# Designing a nanobody against the IS66 accessory protein TnpB

A tryptophan on a β-strand stands out in the site considered here, among leucines, a short helix and loops bearing acidic side chains. The target is TnpB, an accessory protein of bacterial IS66 family insertion sequences, and the binder is a nanobody. Every structure and every effect on binding described here comes from computation, not experiment.

Target sequence: MLTCPMHLPIYFCVQPVDFRKSFDGLTGVIASVFETSVLDGHLFLFINKRRDRIKAMWWDKDGLVLFYKRLERGTYEMPRVSDQSTHITLDATQLSMLLGGVSLAAAKQRRKRLAMTR

Starting nanobody: QVQLVESGGGLVQAGGSLRLSCAASGRTFSIYNAGWFRQAPGKERDIVAAISGDSGSTYYADSVKGRFTISRDNAKNTVYLQMNSLKPEDTAVYYCNAVLYNSGTGRREKSWGQGTQVTVSS

Folding the sequences together gives this model.
Amino acid sequence: MLTCPMHLPIYFCVQPVDFRKSFDGLTGVIASVFETSVLDGHLFLFINKRRDRIKAMWWDKDGLVLFYKRLERGTYEMPRVSDQSTHITLDATQLSMLLGGVSLAAAKQRRKRLAMTR
Amino acid sequence: QVQLVESGGGLVQAGGSLRLSCAASGRTFSIYNAGWFRQAPGKERDIVAAISGDSGSTYYADSVKGRFTISRDNAKNTVYLQMNSLKPEDTAVYYCNAVLYNSGTGRREKSWGQGTQVTVSS
């Protein structure tokens, strides 16, 4: 069973990433964005432009694990980014809130407004 | 000021070998996480290999797996890249990158070396 390293600080790349990138490409992004190595055992989290897909990558003993999730409905609610930071650090609680914070209400409110247009 | 210094680059024929070294200068600095990157003219700086300071686990880009080996010598505060079966496509400036711990300040900082040229002739 795969285990996610949620006991350690989680690094989130705030700039959307091209999800055609895989292991080597995302490792290069980590190298250019973070001061930490992918081999530090931390979870590195990425988001696409549409906010409906995430990738998480971490070192697991003898290799890299790439977790890729696509939402079938809605988008992830993003943490607020302040200043000129290229990344933020999350703890396990904040990650759990991010992964569970799928906004369907904004999509329903948009559809509700469109349905009420005259 | 702390510096990472690469050495061991040069001109080599295809099929040959080189060993790159990356050493931290300054007695209060120790290399923690380290990696080798390379950049050919007109291309992005790509990861080649990395080694964890905690676990000693290693990472290799697909293009170099089985040919390159990263290692470290903590006593010498040095990271190495052994490059075997070199190809013309390996021609690039090779950069050392590391997280350095400064025992004098208690801080960690990421540092890049200035690079060493590797040229592989056919």

Numbering is sequential along each chain, not by an antibody scheme. Edits are always in the binder, and each mutant is compared with the parent sequence, the best design so far.

## 1. Positions 32 and 110

The first mutant has phenylalanine in place of Tyr32 and glutamate in place of Lys110. Tyr32, in CDR1, makes no steady contact. Lys110, in CDR3, hydrogen-bonds to the backbone of target Phe34 and packs against target Glu35.

In comparison to the parent, the mutant shows a large predicted loss of affinity and is set aside. No reliable pose emerges. Reversing the charge beside target Glu35 is a likely cause, though the edits are not separated.

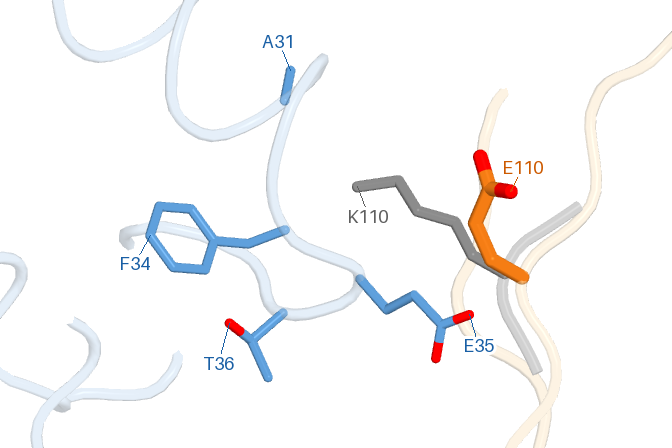
Glutamate (orange) in place of Lys110 (gray), overlaid on the parent's pose near target Phe34 and Glu35 (blue). Dashes in these pictures mark polar contacts in a single prediction; the text goes by what most predictions agree on, which may be fewer bonds.

## 2. Position 59

This mutant has phenylalanine in place of Tyr59, in CDR2. The tyrosine hydrogen-bonds to the side chain and backbone of target Asp24 and packs against target Asp24, Thr27, Leu39, Trp59 and Leu64.

With this edit, recognition is predicted to improve greatly, and the mutant becomes the parent. The ring loses its hydrogen bonds and its contact with target Trp59 but keeps the other packing. Burying a hydroxyl in this partly hydrophobic patch probably costs more than its bonds repay.

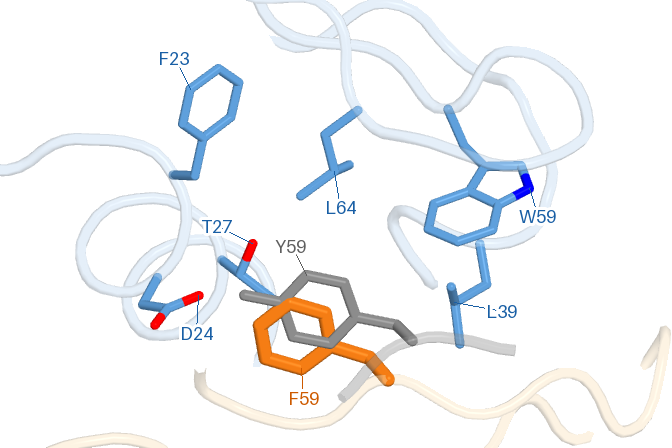
Phenylalanine in place of Tyr59, with target Asp24, Thr27, Leu39, Trp59 and Leu64.

## 3. Position 109

The edit is histidine in place of Glu109, a CDR3 residue that only grazes target Glu35.

Should the binder carry it, affinity is expected to rise, and the edit is kept. Histidine makes equally little contact, so the benefit may come from removing a negative charge near the target's glutamate.

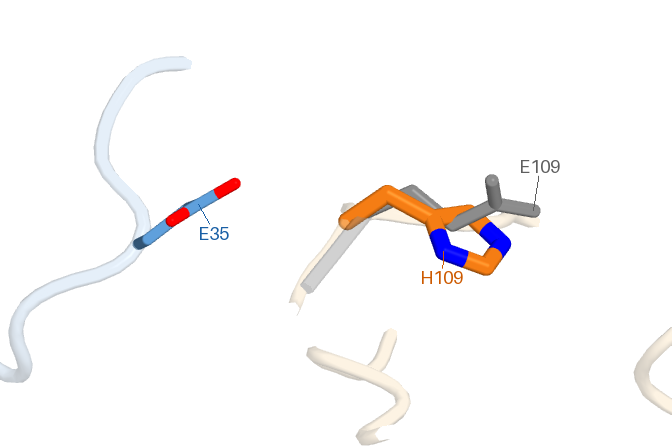
Histidine in place of Glu109, beside target Glu35.

## 4. Position 110

Next comes proline in place of Lys110. In the current parent, the lysine hydrogen-bonds to the backbone of target Ala31 and Phe34 and packs against target Ser32, Phe34 and Glu35.

This variant is predicted to bind far less tightly and is dropped. The model cannot place it with confidence. Proline donates no hydrogen bonds, so it presumably cannot engage the carbonyls at the end of the target's helix.

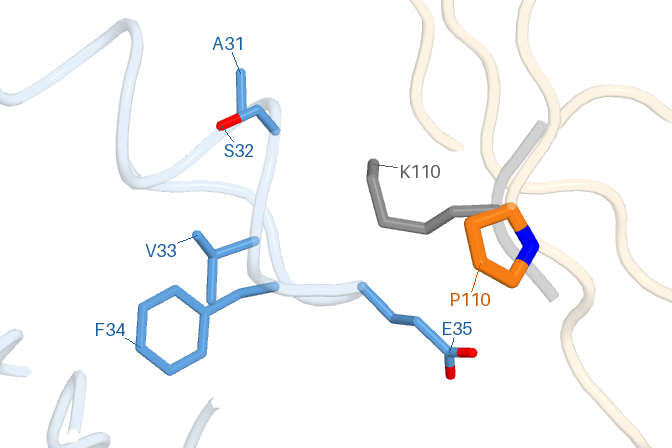
Proline in place of Lys110, overlaid on the parent's pose near target Ala31, Ser32 and Phe34.

## 5. Positions 109 and 110

Glutamate in place of His109 accompanies arginine in place of Lys110. The histidine brushes target Glu35, while the lysine bonds to the target backbone.

The modelled interface is plausibly much less stable, so the parent stands. Arginine bonds to the backbone of target Ala31, Ser32 and Phe34 but lacks lysine's packing on Phe34 and Glu35. Glu109 makes no steady contact, and binder Trp112 loses its contact with target Ser32. Arginine may fit poorly, but restoring the less favored glutamate confounds the comparison.

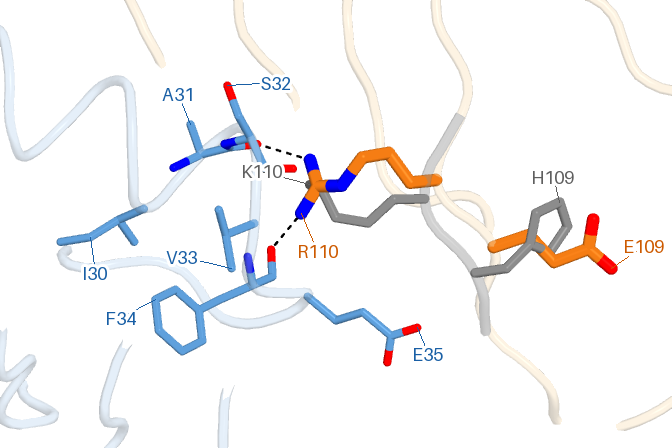
Glutamate in place of His109 and arginine in place of Lys110, with target Ala31, Ser32, Phe34 and Glu35.

## 6. Position 110

Here the edit is valine in place of Lys110, the residue bonded to target Ala31 and Phe34.

The mutant shows a steep fall in computed affinity and is not kept. It adopts a different pose, with valine against target Asp40. A short nonpolar side chain apparently cannot hold the original arrangement.

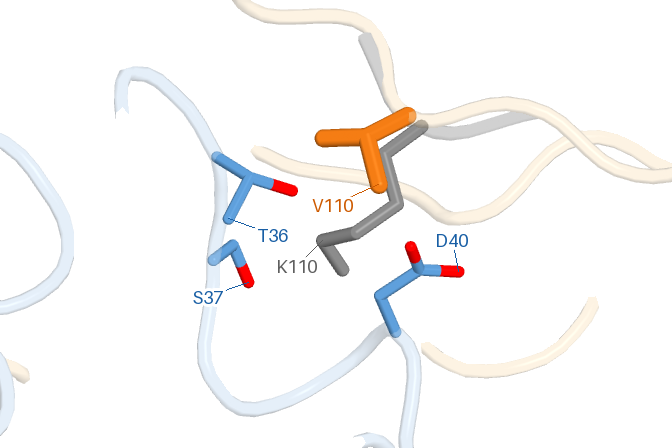
Valine in place of Lys110, with the parent overlaid on the new pose near target Thr36, Ser37 and Asp40.

## 7. Position 99

This mutant has leucine in place of Val99, a CDR3 residue packed against target Glu35.

Recognition is predicted to deteriorate sharply, and valine stays. Leucine still touches target Glu35, but binder Trp112 no longer packs on target Ser32. The larger side chain may displace its neighbors.

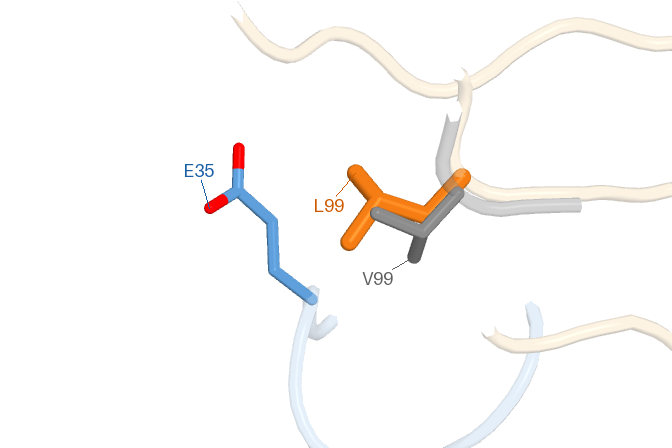
Leucine in place of Val99, beside target Glu35.

## 8. Position 54

The edit is glutamate in place of Asp54, a CDR2 residue close to the like charge of target Asp40.

Expected affinity falls a long way, and the parent is unchanged. Glutamate only skims target Lys61, and binder Trp112 again loses target Ser32. The negative charge remains, but the contacts do not explain so large a loss.

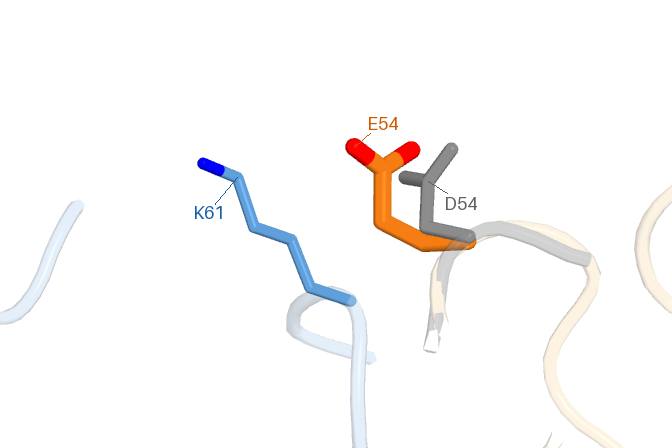
Glutamate in place of Asp54, with the parent overlaid on the new pose near target Lys61.

## 9. Position 99

This mutant carries histidine in place of Val99, which rests against target Glu35.

It is predicted to bind much less tightly and is discarded. No dependable pose is found. As with leucine, extra bulk is a plausible cause.

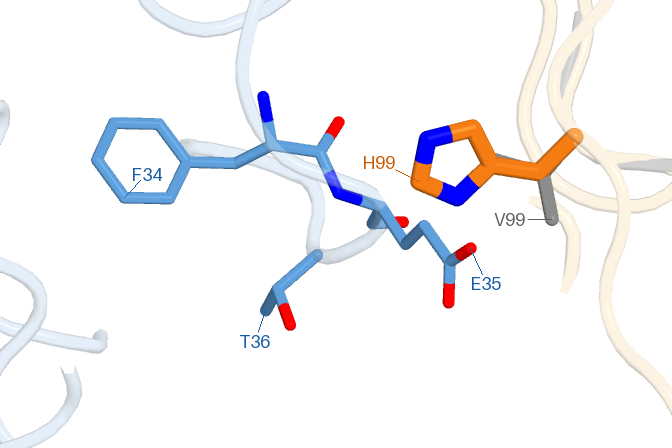
Histidine in place of Val99, overlaid on the parent's pose near target Phe34, Glu35 and Thr36.

## 10. Position 52

The edit is valine in place of Ser52. This CDR2 serine packs on target Leu39 and hydrogen-bonds to target Asp40.

The computed interface is plausibly far less stable, so serine is retained. The complex has no well-defined arrangement. Valine might seem to suit the target's leucine, but it probably crowds the aspartate while depriving it of a hydrogen bond.

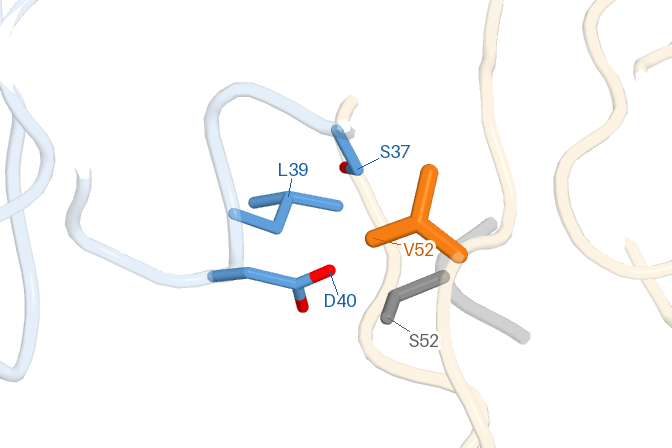
Valine in place of Ser52, overlaid on the parent's pose near target Leu39 and Asp40.

## 11. Positions 33 and 99

Tyrosine in place of Asn33 is paired with lysine in place of Val99. Asn33, in CDR1, hydrogen-bonds to the backbone of target Glu35, against which Val99 packs.

The mutant shows a large predicted loss of affinity, and neither edit is kept. Its placement is uncertain. Lysine offers a complementary charge, but both edits add bulk, and either could be responsible.

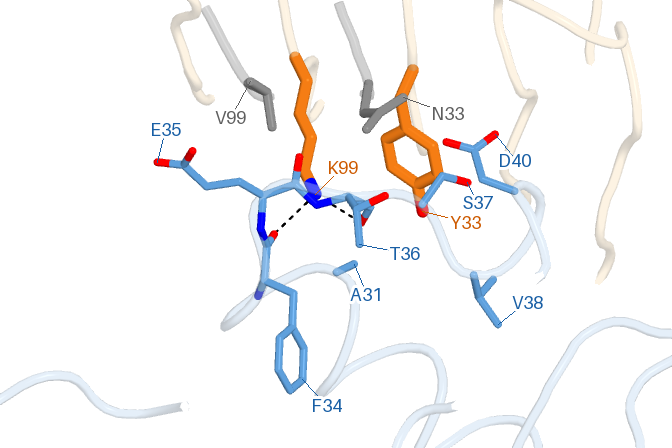
Tyrosine in place of Asn33 and lysine in place of Val99, with target Phe34, Glu35 and Thr36.

## 12. Position 109

This mutant has tyrosine in place of His109, which lightly touches target Glu35.

Recognition is predicted to continue essentially unaltered, and histidine stays. Tyrosine makes the same marginal contact. This supports the inference that shedding the acid matters more than which ring replaces it.

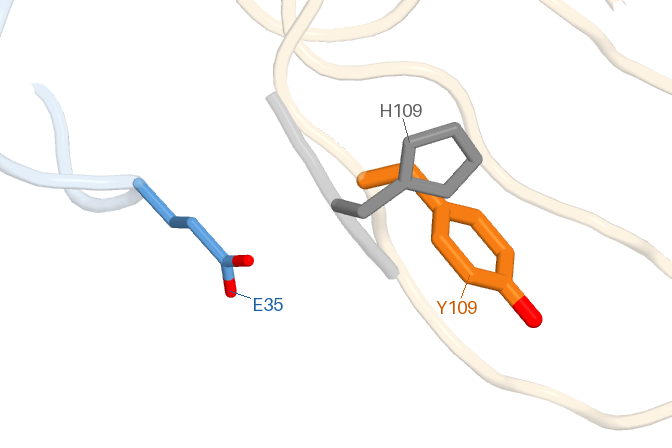
Tyrosine in place of His109, beside target Glu35.

## 13. Positions 59 and 110

Serine in place of Phe59 comes with tyrosine in place of Lys110. The phenylalanine packs on target Asp24, Thr27, Leu39 and Leu64, and the lysine bonds to target Ala31 and Phe34.

Should the binder carry both, its modelled affinity drops steeply, so the parent stands. No credible pose results. Two anchors are probably disrupted at once, and their shares cannot be separated.

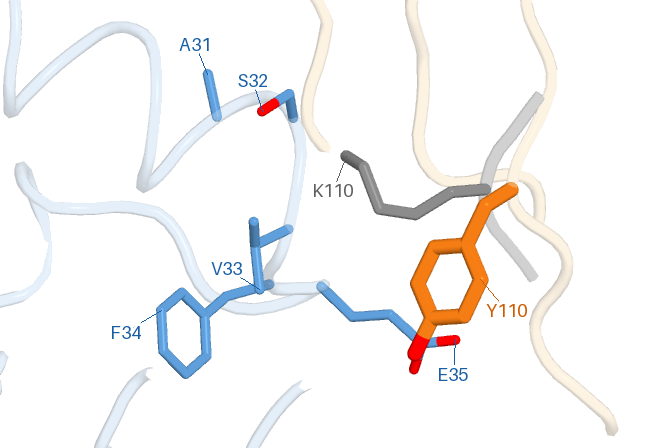
Tyrosine in place of Lys110, overlaid on the parent's pose near target Ala31, Phe34 and Glu35.

## 14. Position 59

The edit is tyrosine in place of Phe59, whose ring lies against target Asp24, Thr27, Leu39 and Leu64.

This variant is predicted to bind less tightly and is not adopted. Tyrosine keeps all that packing and adds a hydrogen bond to target Asp24. As in mutant 2, the cost of stripping water from the hydroxyl may outweigh the bond.

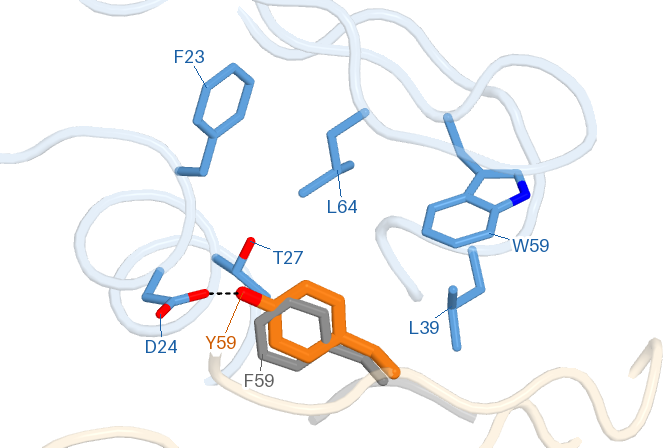
Tyrosine in place of Phe59, with target Asp24, Thr27, Leu39 and Leu64.

## 15. Position 59

Now the edit is asparagine in place of Phe59, on the same patch around target Leu39 and Leu64.

The modelled interface is plausibly much less stable, and phenylalanine remains. The binder finds no settled position. A small polar amide likely leaves the target's leucines poorly covered.

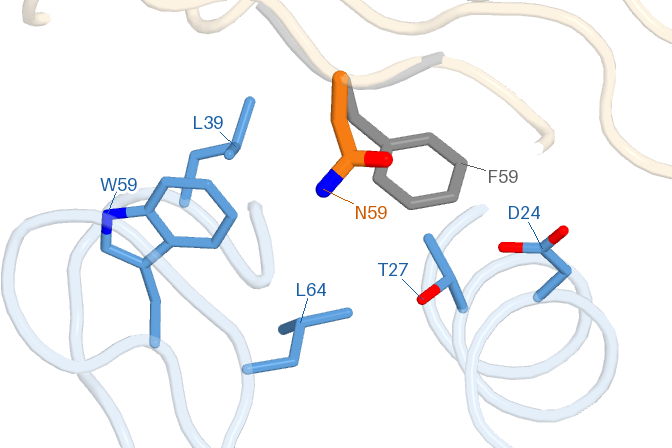
Asparagine in place of Phe59, overlaid on the parent's pose near target Asp24, Leu39 and Leu64.

## 16. Position 59

This mutant has valine in place of Phe59, the ring spanning target Thr27 and the two leucines.

It shows a severe loss of predicted affinity and is set aside. Its pose, too, is unreliable. Hydrophobicity alone seems insufficient without the reach and flat face of a ring.

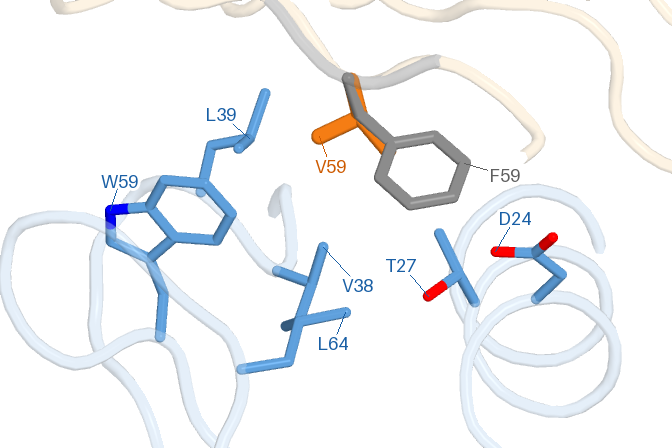
Valine in place of Phe59, overlaid on the parent's pose near target Thr27, Leu39 and Leu64.

## 17. Positions 54 and 57

Asparagine in place of Asp54 is combined with asparagine in place of Ser57, both in CDR2. The aspartate lies near target Asp40, and the serine packs on target Leu39.

Recognition is predicted to improve, and both edits are kept. Asn54 packs against target Asp40, to which binder Ser55 now hydrogen-bonds. Asn57 bonds to the backbone of target Leu39 and packs on target Leu39 and Trp59. Relieved repulsion and added contacts may both contribute, but neither edit is isolated.

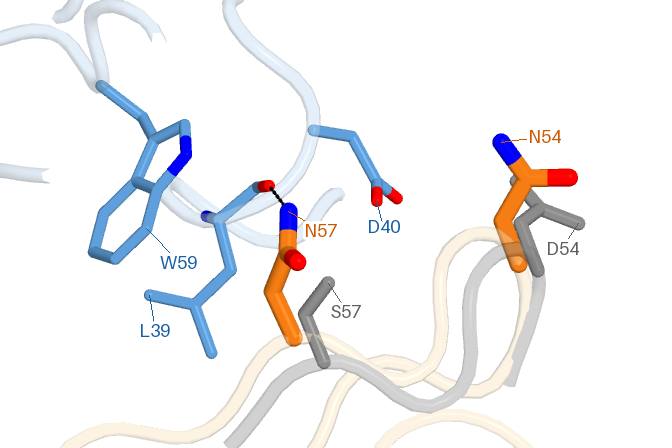
Asparagine in place of both Asp54 and Ser57, with target Leu39, Asp40 and Trp59.

## The final design

Mutant 17 is the best overall, carrying Asn54, Asn57, Phe59 and His109. Its interface is confidently modelled, and it is predicted to bind far better than the starting nanobody.

Final sequence: QVQLVESGGGLVQAGGSLRLSCAASGRTFSIYNAGWFRQAPGKERDIVAAISGNSGNTFYADSVKGRFTISRDNAKNTVYLQMNSLKPEDTAVYYCNAVLYNSGTGRRHKSWGQGTQVTVSS

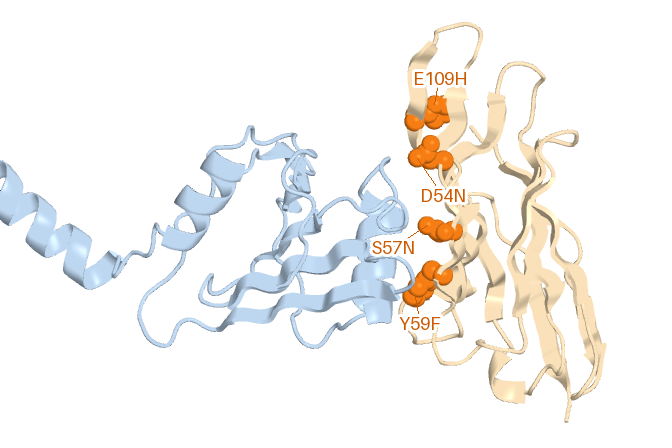
The final complex, with the target pale blue, the binder pale orange and the side chains that differ from the start as orange spheres.

## What this target wants

The predictions favor two anchors on the binder. Position 59 calls for an aromatic ring against target Thr27, Leu39 and Leu64, with phenylalanine preferred to tyrosine and smaller residues faring badly. Position 110 favors lysine, which bonds to the backbone of target Ala31 and Phe34. Every mutant lacking it does much worse, though only proline and valine are tested alone.

Around target Leu39 and Asp40, the predictions favor compact, neutral hydrogen-bonding residues: serine at 52 and the asparagine pair at 54 and 57. Beside target Glu35, they favor valine at 99 and histidine or tyrosine at 109. Binder framework residues Phe37 and Ile47 pack on the target's helix and Glu44 forms a salt bridge with target Lys21, but none of these is varied.

The predictions disfavor extra bulk at 99, valine at 52, and acidic side chains facing target Glu35 or Asp40. They also caution against choosing a residue merely because it adds a hydrogen bond.